# A nanobody against an Acetobacteraceae DUF4258 protein

The starting design is a 124-residue nanobody (VHH) modelled against a DUF4258 domain-containing protein from Acetobacteraceae. All structures and binding effects described here are computed, not measured.

Target sequence: MPHDAERRRLQNAITQGARIVWTAHAKERSQERHISKLIAERVLRRGNIDQIEAPLNGDEAWRVVGTDNDGRRIGVVVTLKDDVCIIRIITVMALR

Starting design: QVQLQESGGGLVQAGGSLRLSCAASGRTNKAASTGWFRQAPGKEREFVATVMRLDSDPVYADFVKGRFTLSRDNAKNMVYLQMNSLKPEDTAVYYCGASSGIGDSTSPSSFQYWGQGTQVTVSS

Modelled complex:
Amino acid sequence: MPHDAERRRLQNAITQGARIVWTAHAKERSQERHISKLIAERVLRRGNIDQIEAPLNGDEAWRVVGTDNDGRRIGVVVTLKDDVCIIRIITVMALR
Amino acid sequence: QVQLQESGGGLVQAGGSLRLSCAASGRTNKAASTGWFRQAPGKEREFVATVMRLDSDPVYADFVKGRFTLSRDNAKNMVYLQMNSLKPEDTAVYYCGASSGIGDSTSPSSFQYWGQGTQVTVSS
Repeated sequence: MPHDAERRRLQNAITQGARIVWTAHAKERSQERHISKLIAERVLRRGNIDQIEAPLNGDEAWRVVGTDNDGRRIGVVVTLKDDVCIIRIITVMALR
Repeated sequence: QVQLQESGGGLVQAGGSLRLSCAASGRTNKAASTGWFRQAPGKEREFVATVMRLDSDPVYADFVKGRFTLSRDNAKNMVYLQMNSLKPEDTAVYYCGASSGIGDSTSPSSFQYWGQGTQVTVSS
């Protein structure tokens, strides 16, 4: 599976009770795109990572992909702060 | 290094249109956000339109209200700002910016790389 190491790091953080923090941007996109926080957080728990972006500085962003109850493909973009056990949701989106 | 170069500014009458271009070189294709800010004389640089690399829908300042459109051409490493229905209040130096990390894409303080700016002057 691609990105298995990153997926294991994410799952370990979730299991250890990492705090999930939504950015203002992600909250806005959640409303606009009708992707509930419950659905997005389920995708984090069950989804696979299909894309990793390394910015010029700072933490990598990972896109976790899963489906909602209607089969719509959902992407959730996160950064993970291992040392303070925080998962930050950057944006959510519907995928093709 | 990241280098940004704006072009397309000029003098235009109210109601007119201009298209700004930003040519990016270096590692700008790895920027977390890119977009446009503007600064009028005696004022602080303010957000106009930006887009996150990982979310292709741009964010716009309220004052643009559908008059401006941000787009990208990834093949040419270009970012554009189409400005329609221009008003004298839009007169400013327009800057292309790029952020090195994930942050508030509507704040100039979240952007570390800037072009030299291009002047837009809208006459009544």

Numbering is sequential along each chain and follows no antibody scheme. The binder's CDR2 loop lies across the target's strands and a neighbouring helix. Its Leu54 rests on target Glu53, Ala61 and Val77, while its Asp55 forms salt bridges with target Arg29 and Arg33. CDR1 and CDR3 meet a target loop around Leu56, where binder Ser100 makes backbone hydrogen bonds. Each variant is compared with its parent, the best design so far.

## Arginine 53 to threonine

For this binder, changing arginine 53 to threonine is predicted to hinder binding. In the parent, this CDR2 arginine lies against target Glu53 and forms a salt bridge with it. Threonine is shorter and uncharged, but the variant cannot be placed reliably on the target, so the cause of the loss is uncertain. The parent stays.

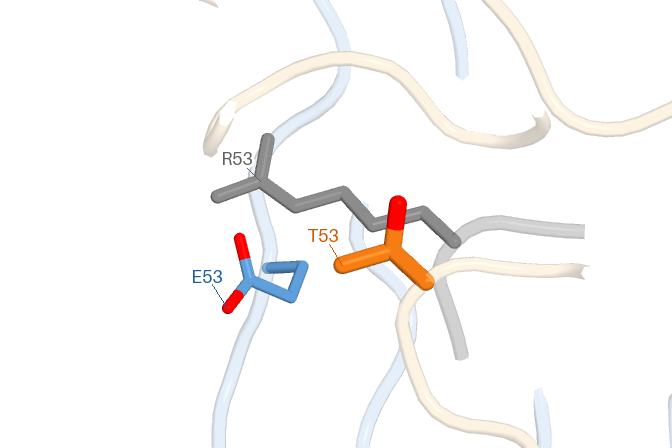
Arginine 53 to threonine beside target Glu53, with the old side chain in gray, the new one in orange and target residues in blue. These views use one predicted model apiece and draw its polar contacts as dashes; the text counts only contacts that most of the models share.

## Isoleucine 102 to tryptophan

If isoleucine 102 is changed to tryptophan, binding is expected to improve. The CDR3 isoleucine packs only against target Ile90. Tryptophan keeps that contact, reaches target Glu53, Pro55, Ala61 and Thr79, and hydrogen bonds to the backbone of target Asp59. Its broad ring probably fills space between the target's loop and strands that isoleucine leaves open. Binder Ser100 loses a hydrogen bond to target Asn57, and binder Arg53 gains one to the backbone of target Ala54. Trp102 is carried forward.

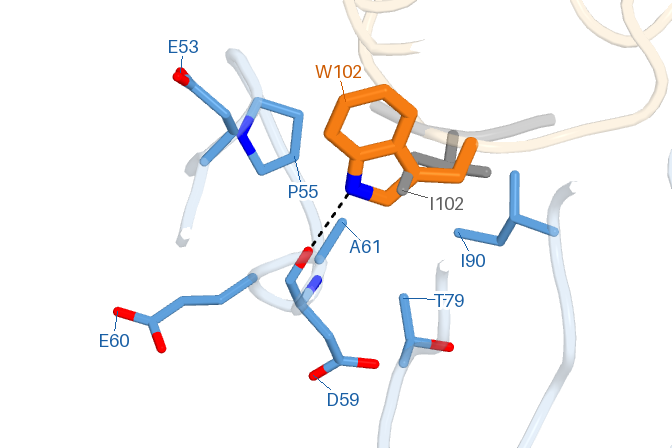
Isoleucine 102 to tryptophan among target Glu53, Pro55, Asp59, Ala61, Thr79 and Ile90.

## Methionine 52 to lysine, tryptophan 102 to phenylalanine

The predicted effect of methionine 52 to lysine with tryptophan 102 to phenylalanine is greatly reduced engagement. No dependable pose emerges. Lysine would put a charge where methionine meets target His25 and Ile90, and phenylalanine lacks tryptophan's ring hydrogen bond donor. Either could be responsible, and neither is kept.

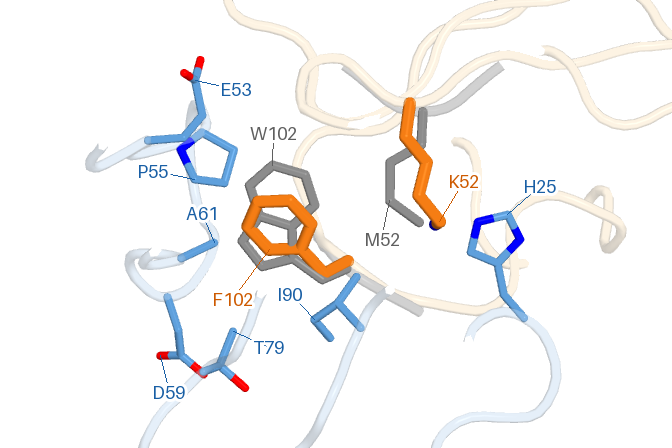
Methionine 52 to lysine and tryptophan 102 to phenylalanine, with target His25, Pro55, Asp59 and Ile90.

## Alanine 32 to isoleucine

With alanine 32 changed to isoleucine, the binder's modelled grip loosens. The CDR1 alanine only grazes target Pro55, whereas isoleucine packs against it. However, binder Lys30 loses its backbone hydrogen bond with target Leu56, and binder Met52 leaves target His25, although other CDR2 contacts form. The added bulk may buy a local contact by unsettling the wider fit. Ala32 stays.

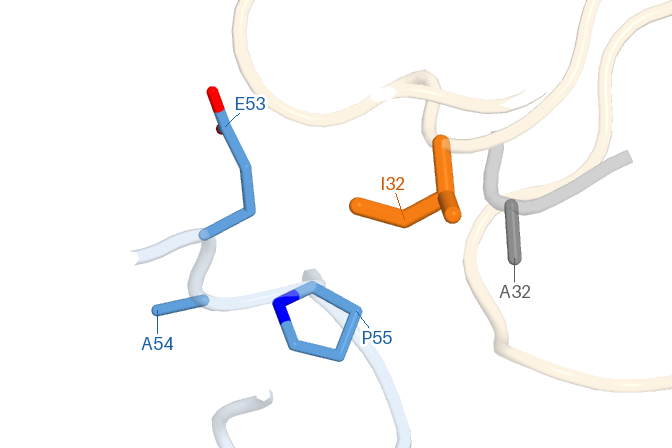
Alanine 32 to isoleucine near target Glu53, Ala54 and Pro55.

## Lysine 30 to serine, threonine 34 to serine, methionine 52 to tyrosine

The variant with serines at 30 and 34 and tyrosine at 52 is predicted to be a weaker binder than the parent. Binder position 30 still holds target Leu56, position 52 still meets target His25 and Ile90, and position 34 has no lasting contact before or after. Binder Ser100 trades its backbone bond with target Leu56 for one with Gly58. These contacts do not clearly explain the loss, and the set is dropped.

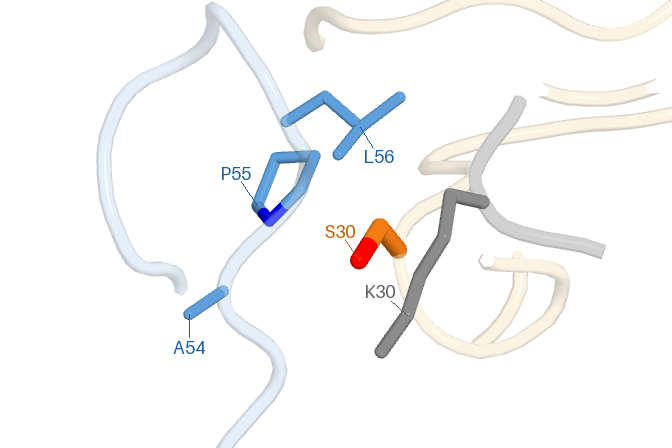
Lysine 30 to serine beside target Ala54, Pro55 and Leu56.

## Lysine 30 to serine, aspartate 57 to tyrosine, serine 105 to proline

The computed consequence of serine at 30, tyrosine at 57 and proline at 105 is strengthened binding. Binder Asp57 forms a salt bridge with target Arg33. Tyrosine instead packs against target Arg33 and Met93, bonds to that arginine through its own backbone, and hydrogen bonds to the backbone of target Ala94. Binder Pro105 settles on target His25, which serine hardly reaches, and binder Ser30 keeps its backbone bond with target Leu56 while adding contact with target Pro55.

The broader packing may outweigh the lost polar contacts, including those from binder Asp55 to target His25 and Arg29. No single mutation can be credited, and all three are carried forward.

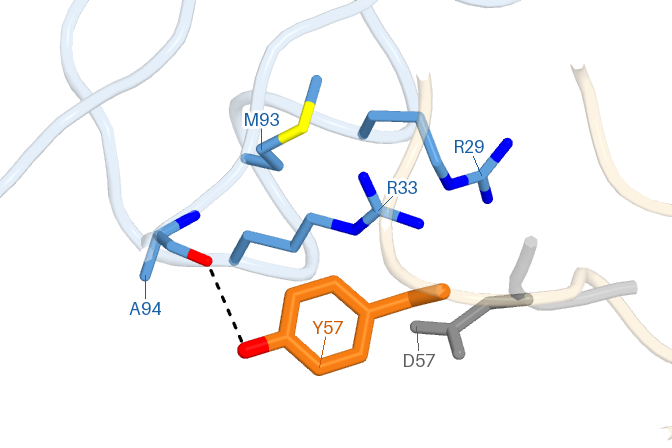
Aspartate 57 to tyrosine with target Arg29, Arg33, Met93 and Ala94.

## Tyrosine 57 to lysine, serine 100 to asparagine, proline 105 to aspartate

For this binder, lysine at 57, asparagine at 100 and aspartate at 105 severely hinder predicted binding. The lysine pairs with target Glu32 but sits close to the like charge of target Arg29, and the tyrosine's contacts vanish. Binder Asn100 loses the backbone bond with target Asn57, and binder Asp105 scarcely reaches target His25. The damage is plausibly shared among these sites. The parent stays.

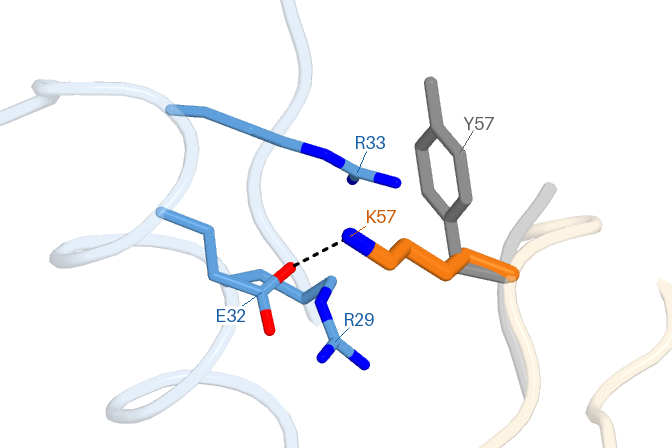
Tyrosine 57 to lysine near target Arg29, Glu32 and Arg33, with the parent laid onto the variant's pose.

## Proline 105 to glutamine

If proline 105 is changed to glutamine, binding is expected to weaken. Glutamine still contacts target His25, but binder Met52 and Val59 both lose that histidine, and binder Trp102 exchanges target Thr79 for Gly58. Proline's compact, rigid ring may help the surrounding residues seat together. Pro105 stays.

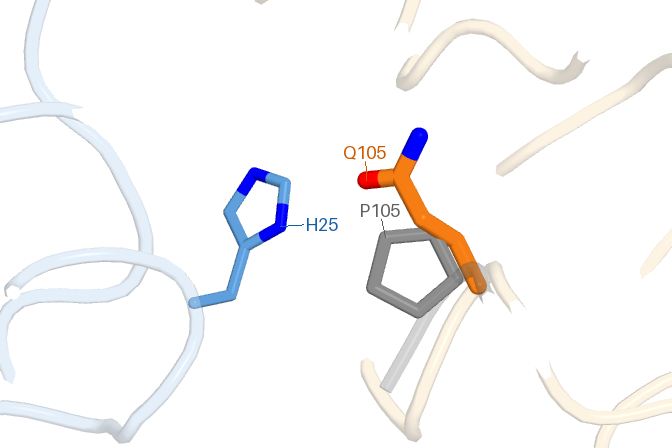
Proline 105 to glutamine beside target His25.

## Arginine 27 to histidine, aspartate 55 to asparagine, proline 105 to methionine

The modelled effect of histidine at 27, asparagine at 55 and methionine at 105 is sharply reduced engagement. In the parent these positions meet target Leu56, Arg33 and His25 respectively, but the variant has no trustworthy pose. Asparagine cannot form aspartate's salt bridge with target Arg33, a plausible cause that this combination does not isolate. None is kept.

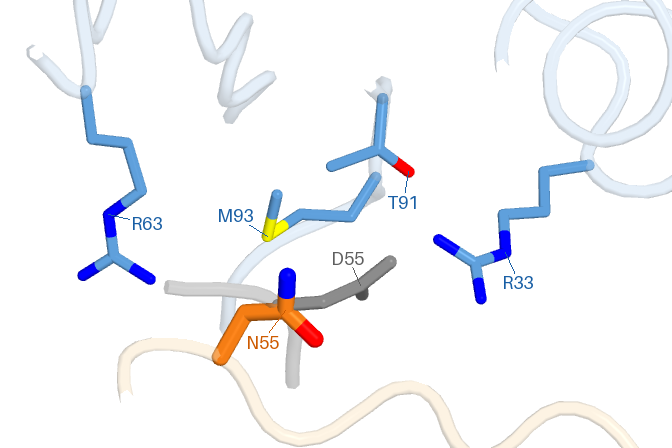
Aspartate 55 to asparagine, laid onto the parent's pose, with target Arg33, Arg63, Thr91 and Met93.

## Arginine 53 to valine

With arginine 53 changed to valine, the predicted grip tightens. Valine still packs against target Glu53, so the salt bridge appears dispensable. Binder Trp102 gives up target Glu53 and Thr79 and picks up Gly58. Since the similarly shaped threonine does worse than arginine, the benefit may lie in valine's wholly nonpolar side chain, though the two mutations have different parents. Val53 is carried forward.

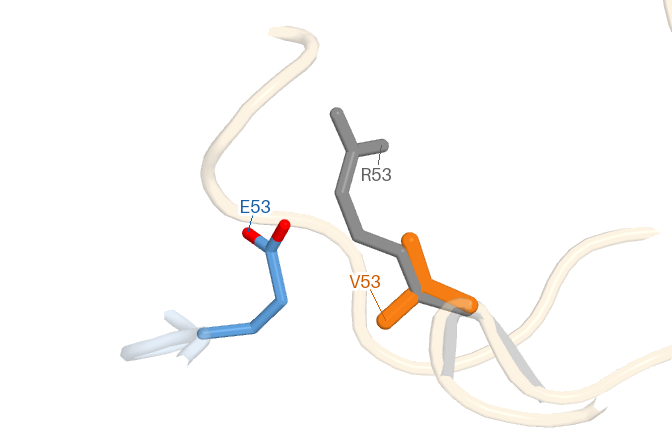
Arginine 53 to valine beside target Glu53.

## Glycine 101 to tyrosine, tyrosine 113 to isoleucine

The variant with tyrosine at 101 and isoleucine at 113 is about equal to the parent in predicted binding. Despite its size, binder Tyr101 only brushes target Pro55, Asn57 and Gly58, and binder position 113 loses a marginal touch on target Leu56. Neither side chain seems to carry much of the interface. The parent stays.

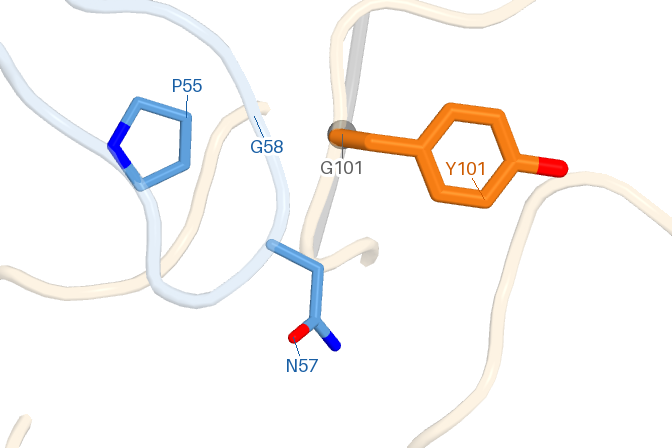
Glycine 101 to tyrosine near target Pro55, Asn57 and Gly58.

## Leucine 54 to valine, aspartate 55 to tryptophan

The computed consequence of leucine 54 to valine with aspartate 55 to tryptophan is greatly weakened binding. The parent's leucine spans target Gln51, Glu53, Ala61 and Val77, and its aspartate bonds to target Arg33 and Thr91. Valine has less reach and tryptophan replaces a small charged group with a bulky ring, so both could disrupt CDR2, but there is no reliable pose to check. Both are dropped.

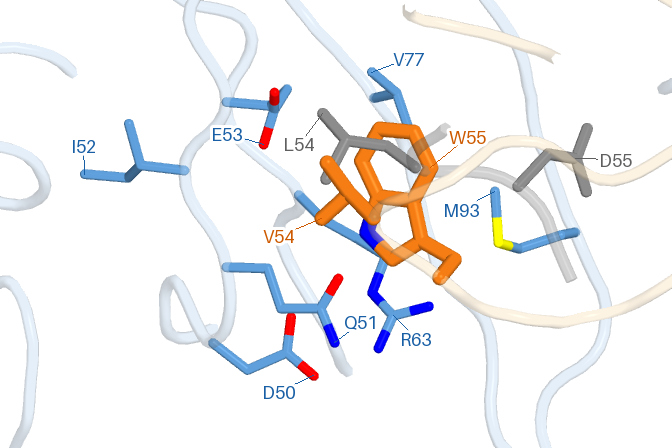
Leucine 54 to valine and aspartate 55 to tryptophan, with target Gln51, Glu53, Arg63, Val77 and Met93.

## Proline 58 to threonine, valine 59 to leucine, serine 100 to alanine

For this binder, threonine at 58, leucine at 59 and alanine at 100 are predicted to hinder binding badly. The pose shifts. Binder positions 58 and 59 lose touch with the target, including valine's packing against target His25 and Arg29. Binder Ala100 rests on target Leu56 without serine's hydrogen bonds to target Asn57 and Gly58. Loosening both the helix and loop contacts may explain the shift. The parent stays.

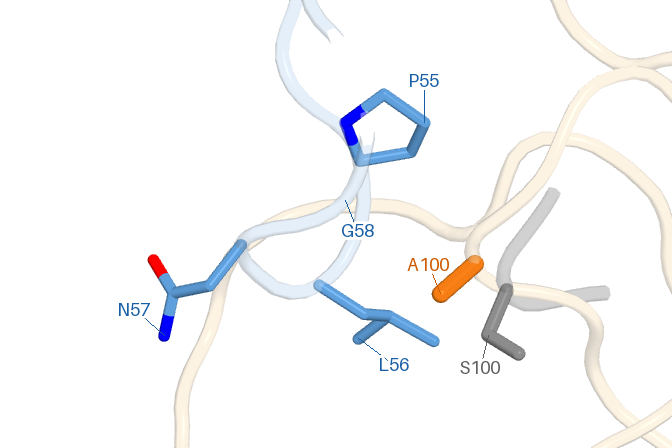
Serine 100 to alanine beside target Pro55, Leu56, Asn57 and Gly58.

## Aspartate 55 to glycine, proline 58 to leucine, serine 100 to tyrosine

If glycine at 55, leucine at 58 and tyrosine at 100 are introduced, binding is expected to weaken drastically. The binder's placement becomes uncertain. Glycine removes the side chain that pairs with target Arg33, leucine may relax CDR2, and tyrosine may crowd the target loop at Asn57. Their shares cannot be separated, and none is kept.

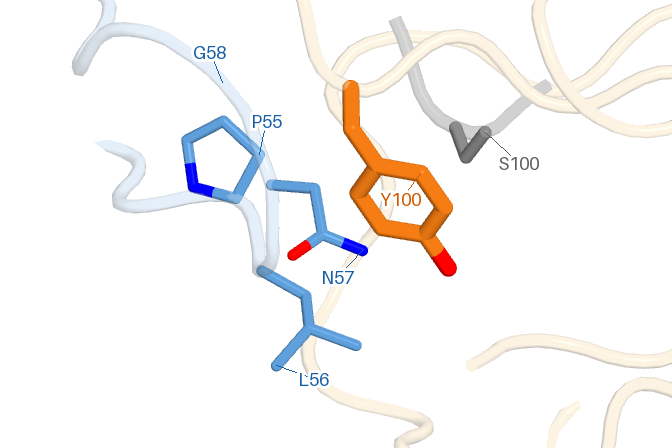
Serine 100 to tyrosine with the target loop from Pro55 to Gly58.

## Aspartate 55 to serine

The predicted effect of aspartate 55 to serine is greatly reduced engagement. This mutation alone leaves the binder without a convincing pose. Aspartate forms a salt bridge with target Arg33, hydrogen bonds to target Thr91 and lies against target Met93. Serine can hydrogen bond but lacks the charge and reach, which suggests that the carboxylate is an anchor. That fits the large loss in every other variant that replaces it. Asp55 stays.

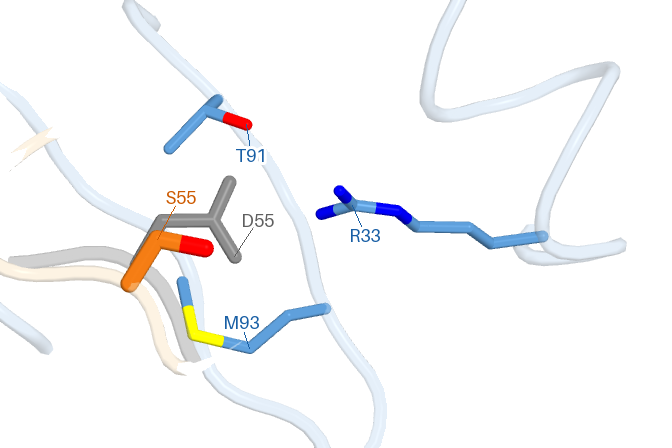
Aspartate 55 to serine, laid onto the parent's pose, with target Arg33, Thr91 and Met93.

## Tryptophan 102 to threonine

With tryptophan 102 changed to threonine, the modelled grip loosens greatly. Threonine keeps contact with target Ile90 and finds a hydrogen bond to target Arg88, but gives up target Pro55, Gly58, Ala61 and the Asp59 backbone. A new polar contact apparently cannot replace the ring's broad coverage. Trp102 stays.

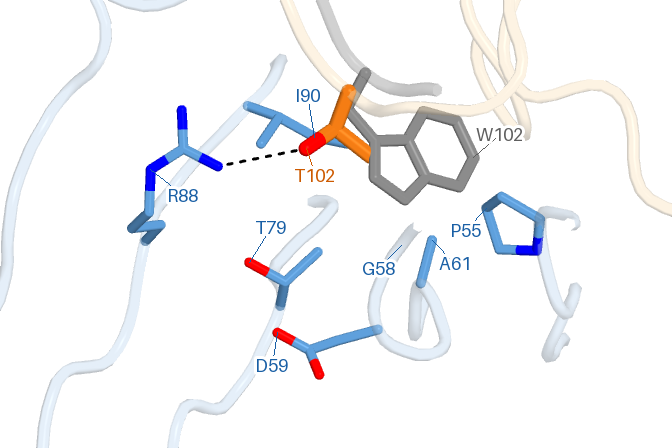
Tryptophan 102 to threonine among target Pro55, Gly58, Asp59, Ala61, Arg88 and Ile90.

## Serine 100 to histidine, tryptophan 102 to arginine, proline 105 to lysine

The variant with histidine at 100, arginine at 102 and lysine at 105 is predicted to be a far weaker binder than the parent. It has no well-defined pose. The mutations alter CDR3's contacts with target Asn57, Ile90 and His25 all at once, and flexible, charged side chains are probably poor substitutes for the tryptophan and proline rings. The set is dropped.

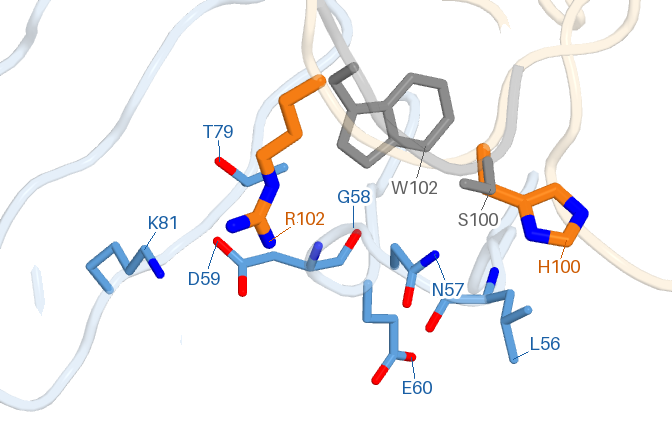
Tryptophan 102 to arginine and serine 100 to histidine, laid onto the parent's pose, with target Leu56 to Glu60, Thr79 and Lys81.

## Tyrosine 57 to isoleucine, serine 100 to glutamine, glycine 101 to leucine

The computed consequence of isoleucine at 57, glutamine at 100 and leucine at 101 is weakened binding. Binder Ile57 holds target Arg33 but no longer reaches target Met93 or Ala94. Binder Gln100 keeps the backbone pairing with target Gly58 and loses that with Asn57, though it still hydrogen bonds to that residue. New packing by the glutamine on target Leu56 and the leucine on target Asn57 seems not to compensate. The parent stays.

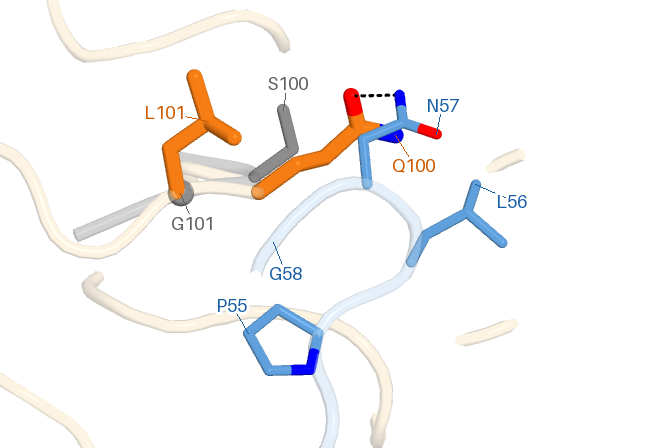
Serine 100 to glutamine and glycine 101 to leucine beside target Pro55, Leu56, Asn57 and Gly58.

## Methionine 52 to tyrosine, serine 56 to proline

For this binder, methionine 52 to tyrosine with serine 56 to proline is predicted to help binding. Tyrosine keeps methionine's contacts with target His25, Ile90 and Thr91. Proline packs against target Met93 and Leu95, which serine only skims, and may also stiffen CDR2. Covering that nonpolar patch is a plausible source of the gain, but neither mutation is tested alone. Both are kept.

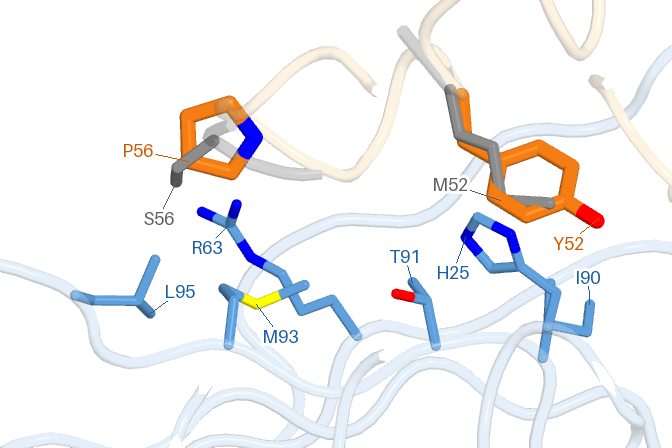
Methionine 52 to tyrosine and serine 56 to proline, with target His25, Ile90, Thr91, Met93 and Leu95.

## The resulting design and what the target wants

This last variant is the best overall, with far better predicted binding than the start and a confidently modelled interface. Its new residues are Ser30, Tyr52, Val53, Pro56, Tyr57, Trp102 and Pro105.

Final design: QVQLQESGGGLVQAGGSLRLSCAASGRTNSAASTGWFRQAPGKEREFVATVYVLDPYPVYADFVKGRFTLSRDNAKNMVYLQMNSLKPEDTAVYYCGASSGWGDPTSPSSFQYWGQGTQVTVSS

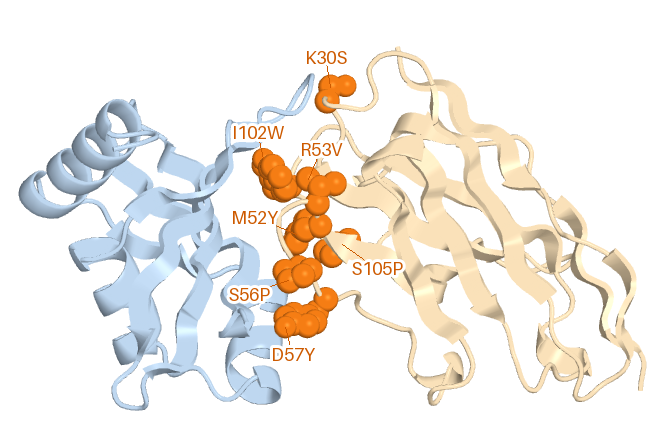
The whole final complex, with the target in pale blue, the binder in pale orange and side chains that differ from the start as orange spheres.

The predictions favor two binder anchors, each supported by single mutations: an aspartate at 55 that engages target Arg33 and Thr91, and a tryptophan at 102 that spans the target's loop and strands while bonding to the backbone of target Asp59. Single mutations also favor valine over arginine at 53, even beside target Glu53, and proline over glutamine at 105, against target His25.

Around these, the favored design packs closely, though the evidence comes from combined mutations. Binder Tyr52 and Leu54 cover the target's strands, binder Pro56 and Tyr57 cover the patch around target Met93, and binder Val59 meets the helix. Small serines at binder positions 30 and 100 hold the target loop from Leu56 to Gly58 through backbone hydrogen bonds.

The predictions argue against removing the binder's carboxylate at 55, shrinking 102 or adding bulk at 32. Less directly, they disfavor replacing Ser100 and placing positive charges at 52, 57, 102 or 105, where uncharged rings fare best.